# Substitutions in a Minibinder Against SPT4

The target was transcription elongation factor SPT4 from Dikarya.

Target sequence: MSSRSERACMLCGIIQPMKSFIDYGCPNCESLLHYQYNDNKQVQDCTSPSFEGLVALGEDNKGSWVARWLRIDSFTAGLYAVKVNGKLPPSIIAELEEQNVIYRPRDGSAED

Starting binder: GRRPRLEPLRDPRTGRPILVDVDPDGRPVVLLSARGPKVSDAEAERIMREALADARRDGARVPPERSLSAAELARLLAALRR

None of these binders was made or assayed, and all structures and outcomes are computed predictions.

## 1. L6D

Leu6, in the binder's first strand, only grazed the target's Val66. With aspartate in its place, the mutant ranked worse than the starting design, which remained the incumbent. It could not be placed on the target with confidence. So faint a contact explains little, but aspartate is a poor strand former and may have unsettled the binder's fold.

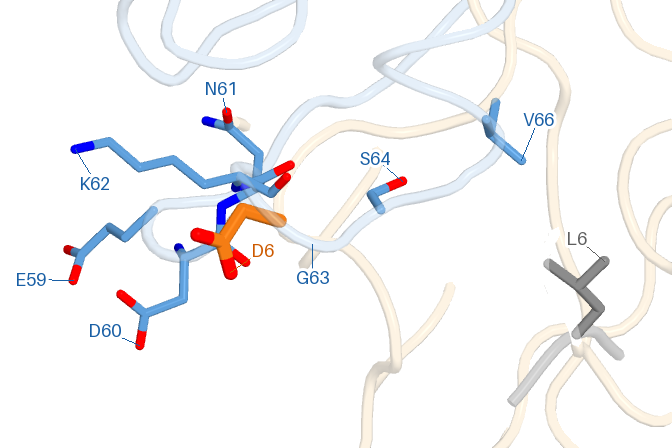
L6D laid onto the earlier pose near target Ser64 and Val66, with the old side chain gray, the new one orange and target residues blue. Dashes in these pictures mark polar contacts in a single prediction; the text follows the consensus of the predictions, so the two can differ.

## 2. A55P

In the binder's first helix, Ala55 rested against the target's Trp65. Substituting proline gave a mutant that scored below the incumbent, and no reliable bound arrangement emerged. Proline lacks the amide hydrogen needed for helical hydrogen bonding, so it probably distorted the segment facing the tryptophan.

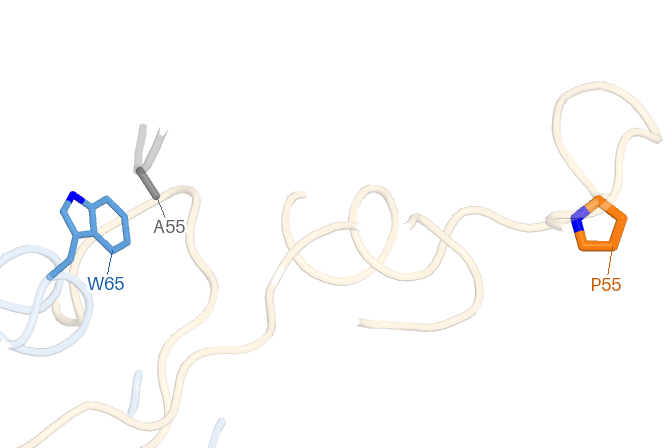
A55P superimposed on the earlier pose beside target Trp65.

## 3. D21K

Lysine replaced Asp21 of the second strand, which had packed against target Ser64 and Val66 and hydrogen-bonded to Ser64 and the backbone of Trp65 and Val66. The mutant ranked worse, and its placement was uncertain. A carboxylate can accept hydrogen bonds from the exposed amides at the start of a helix. Lysine's side chain cannot, which likely cost the binder an anchor.

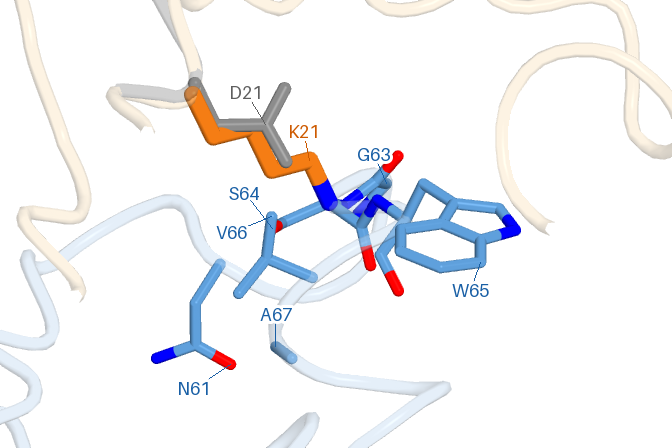
D21K overlaid on the earlier pose, with target Ser64, Trp65 and Val66.

## 4. V39M

Val39, a binder loop residue lying against the target's Glu52, became methionine. This mutant scored above the starting design and became the incumbent. Met39 touched the same glutamate, so the contacts offer no clear explanation, although a longer, flexible nonpolar chain may have fitted it more closely.

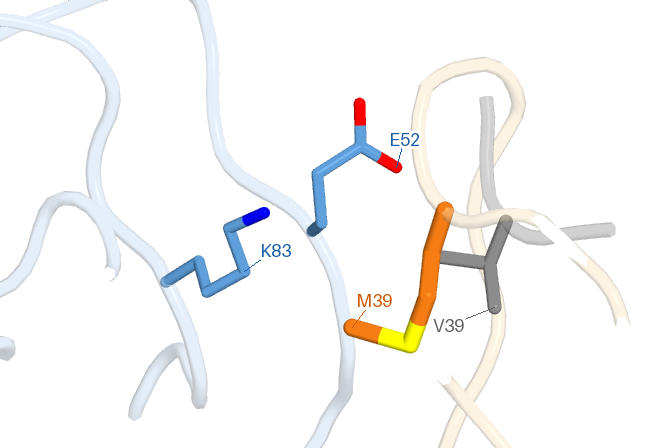
V39M with target Glu52 and Lys83.

## 5. P4N

Pro4, in the binder's N-terminal loop, leaned on target Trp65 in the incumbent. Changing it to asparagine produced a mutant that ranked far better, and the substitution was kept.

Asn4 packed against target Gly63 and hydrogen-bonded to its backbone, while its own backbone bonded to Trp65. Binder Arg3 now reached target Trp65, and binder Val30 reached Ser64. Binder Asp54 traded its Trp65 contact and its hydrogen bond to Trp69 for packing on Trp69, and binder Asp21 stopped packing on Val66. The gain plausibly came from supplying a polar side chain and a free backbone amide, both of which proline lacks.

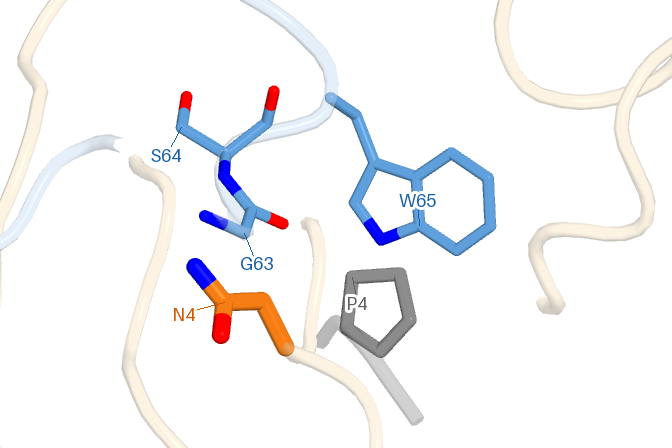
P4N beside target Gly63, Ser64 and Trp65.

## 6. V30R

Arginine was introduced at Val30, in the binder's third strand, where valine had nestled against target Leu57, Ser64 and Val66. The result scored far below the incumbent, with no dependable model of the complex. A long, charged side chain was probably hard to accommodate on this close-fitting, largely nonpolar patch.

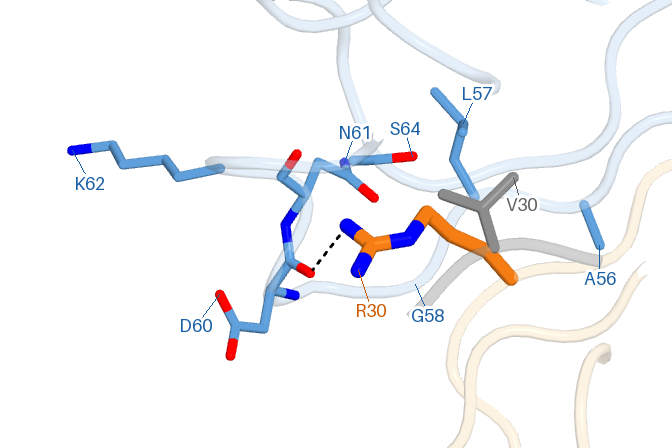
V30R among target Leu57, Gly58 and Ser64.

## 7. V30A and A60L

The same valine was shortened to alanine, while Ala60, a binder loop residue touching target Trp65, became leucine. The double mutant ranked worse. Ala30 retained only target Val66, and Leu60 still met Trp65. Binder Ala51 and Asp54 gained contact with that tryptophan, but binder Arg3 lost it and Asn4 lost its backbone bond to it. Reduced packing at position 30 is a plausible cause, though the substitutions were not tested separately.

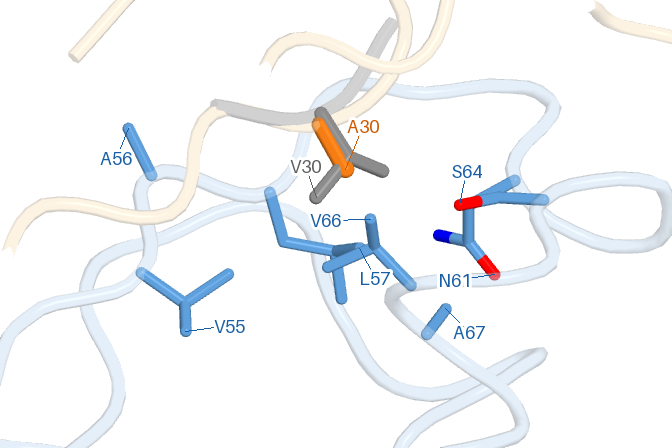
V30A with target Leu57, Ser64 and Val66.

## 8. D54V

Asp54 of the first helix, which lay against target Trp69, was exchanged for valine. The mutant scored below the incumbent. Val54 kept the same partner, leaving the result unexplained by contacts. Valine's branched side chain is poorly suited to helices, which may have contributed.

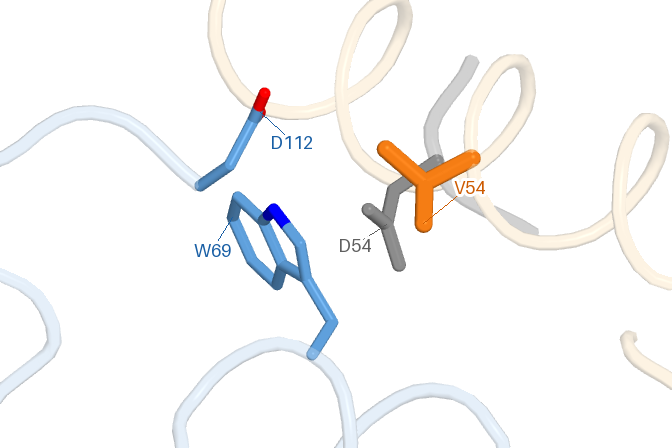
D54V near target Trp69 and Asp112.

## 9. N4H

Histidine took the place of binder Asn4, which had hydrogen bonds to target Gly63 and Trp65. This mutant ranked worse, so asparagine stayed. His4 preserved the backbone bond to Trp65 and packed on Gly63 and Ser64, but its side chain bonded to the backbone of target Asp60 instead of Gly63. The smaller amide apparently matched this loop's geometry better.

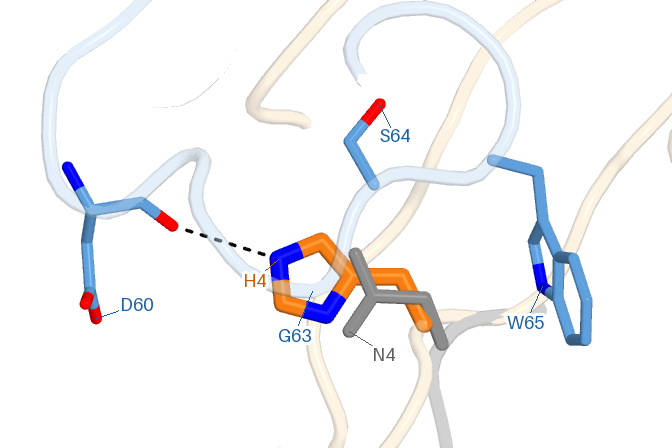
N4H alongside target Asp60, Gly63, Ser64 and Trp65.

## 10. M39S

Binder Met39, packed against target Glu52, was cut back to serine. The mutant scored below the incumbent. Ser39 merely brushed Glu52 and Gly53. Elsewhere, binder Pro37 picked up target Phe51, and binder Val30 lost Ser64. Together with the earlier valine, this suggested that the position benefited from nonpolar reach.

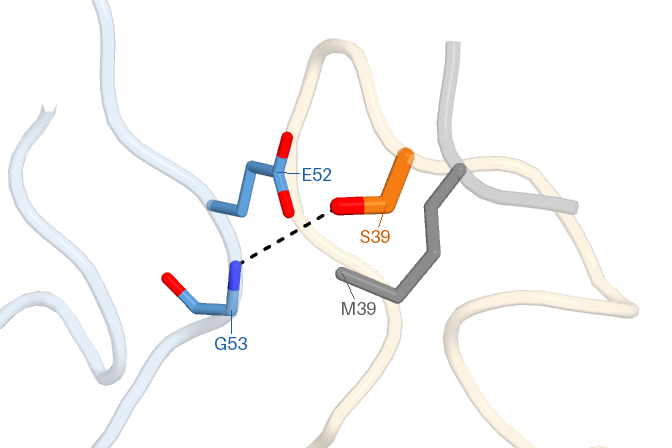
M39S next to target Glu52 and Gly53.

## 11. M39Q and E50W

Met39, still on target Glu52, became glutamine, and Glu50 of the first helix, in glancing contact with target Trp69, became tryptophan. The pair ranked far worse.

Gln39 kept the Glu52 packing and added a hydrogen bond to the backbone of target Gly53, while Trp50 scarcely engaged Trp69. Binder Asp54 regained its bond to Trp69, but Arg3 and Val30 lost packing, and binder Arg46 came close to the target's Lys83. Repulsion between those positive charges may have contributed, although neither substitution can be blamed alone. Extra hydrogen bonds did not guarantee a better design.

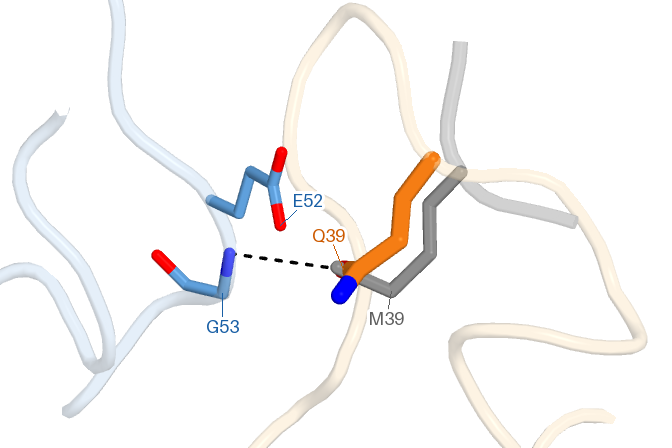
M39Q facing target Glu52 and Gly53.

## 12. L77W

Leu77, in the binder's second helix, had no lasting contact with the target. With tryptophan there, the mutant scored above the incumbent and replaced it. Trp77 lay across target Leu54, Ala56 and Leu79, a nonpolar strand surface. Binder Asn4, Leu32 and Pro37 also gained packing, although Val30 lost some and Asn4 gave up its backbone bond to target Trp65. The large indole ring probably spanned a gap that leucine could not.

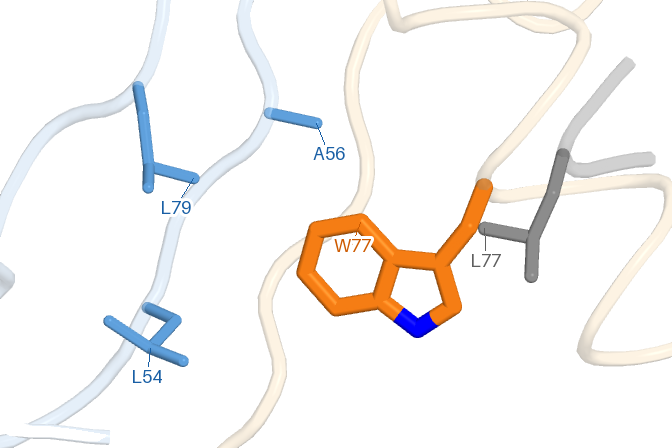
L77W with target Leu54, Ala56 and Leu79.

## 13. D21E and R81L

Binder Asp21, bonded to target Ser64 and the backbone of Trp65 and Val66, was lengthened to glutamate. Arg81, in the C-terminal loop and without a steady target partner, became leucine. The mutant ranked better, and both substitutions were carried forward.

Glu21 preserved the hydrogen bonds and added packing on Trp65 and Val66, while Leu81 joined Trp77 on target Ala56 and Leu79. Binder Asn4 and Leu32 lost packing on target Gly63 and Val82, respectively. Either substitution could have helped by burying more surface, and their contributions were not separated.

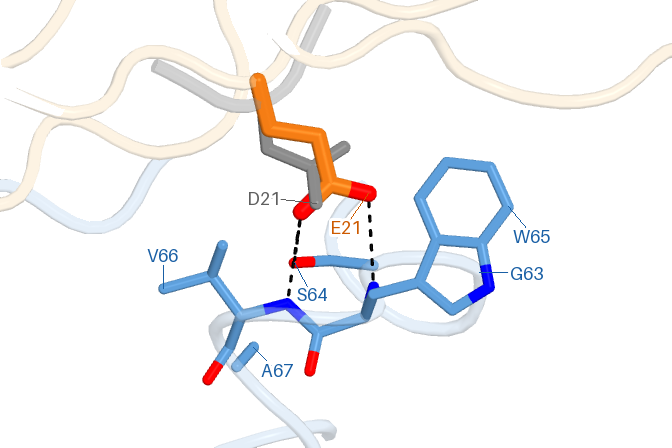
D21E beside target Ser64, Trp65 and Val66.

## 14. G36A

Alanine replaced Gly36, a binder loop residue that skimmed target Glu52 and Gly53. This mutant scored below the incumbent. Ala36 packed on Glu52, but binder Pro37 lost its packing there and Lys38 lost its backbone hydrogen bond to the same glutamate. Glycine's conformational freedom may have been needed to position those neighbors.

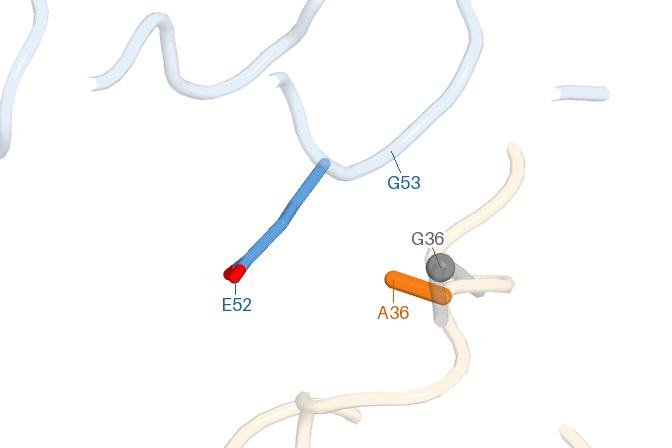
G36A near target Glu52 and Gly53.

## 15. S33A

Ser33 of the third strand, paired backbone to backbone with target Leu54, was changed to alanine. The mutant ranked about level with the incumbent, which was retained. Ala33 made the same bond, suggesting that the hydroxyl mattered little.

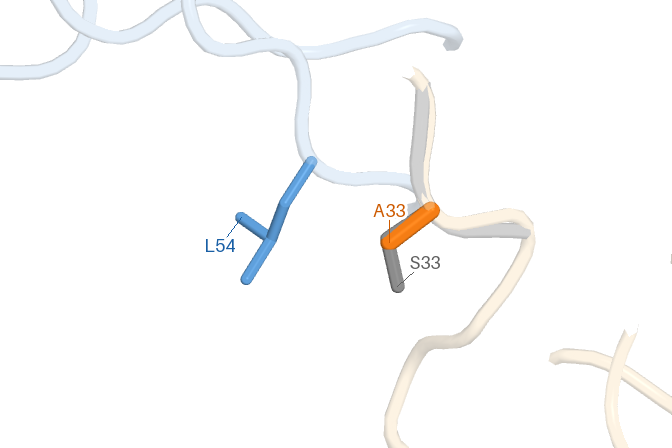
S33A opposite target Leu54.

## 16. E21H and D58G

Histidine replaced binder Glu21, which had engaged target Ser64, Trp65 and Val66. Glycine replaced Asp58 of the first helix, which had packed on and hydrogen-bonded to Trp65 and formed a salt bridge with target Arg68. The combination scored far below the incumbent.

His21 still bonded to Ser64 but lost the bonds to the target backbone and the packing on Val66. Gly58 offered only a backbone bond to Trp65, and binder Asn4 lost its bond to target Gly63. Removing both carboxylates probably undid the polar network around this target helix, though the cost of each is unknown.

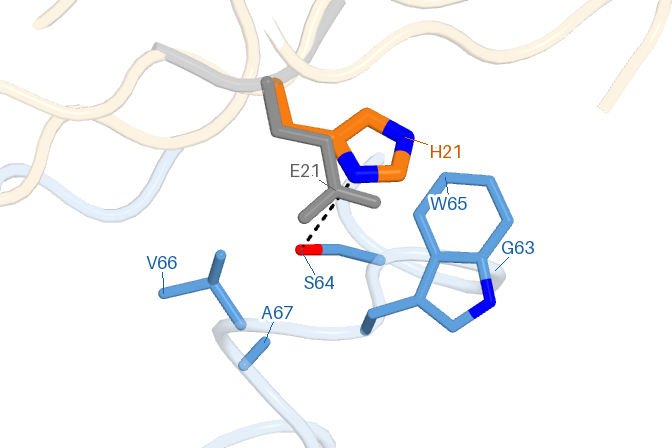
E21H with target Ser64, Trp65 and Val66.

## The final design

The best design was mutant 13, which carried P4N, D21E, V39M, L77W and R81L. It ranked far better than the start, and its interface was predicted with confidence.

Final sequence: GRRNRLEPLRDPRTGRPILVEVDPDGRPVVLLSARGPKMSDAEAERIMREALADARRDGARVPPERSLSAAELARLWAALLR

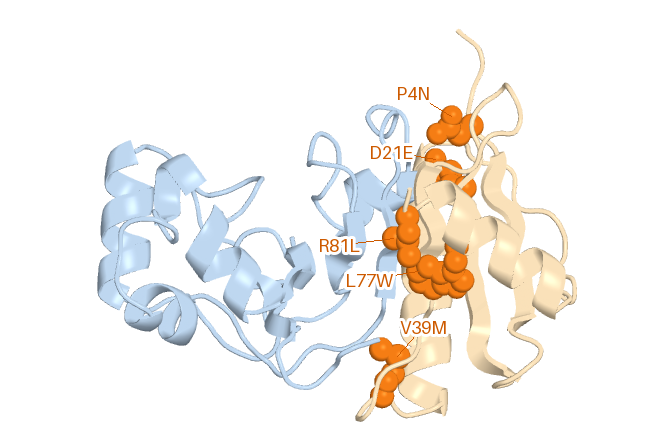
The final complex, with the target pale blue, the binder pale orange and side chains that differ from the start shown as orange spheres.

## What SPT4 wants from a binder

The predictions favored a binder whose backbone, at positions 29, 31, 33 and 35, paired with target Gly58, Ala56, Leu54 and Gly53. Nonpolar side chains flanked this pairing: valine at 30 against target Val66, and a large aromatic at 77, accompanied by leucine at 81, over target Leu54, Ala56 and Leu79. Near target Glu52, the models preferred methionine at 39 and glycine at 36.

Around the target helix bearing Trp65, they favored asparagine at binder position 4 and a carboxylate at 21 to meet the exposed backbone. The best design also kept Ala55 against Trp65 and Asp58 within reach of target Arg68.

The predictions disfavored positive charge at 21 or 30, aspartate at 6, proline at 55, valine at 54, histidine at 4, serine at 39, alanine at 36, and the joint loss of the acids at 21 and 58.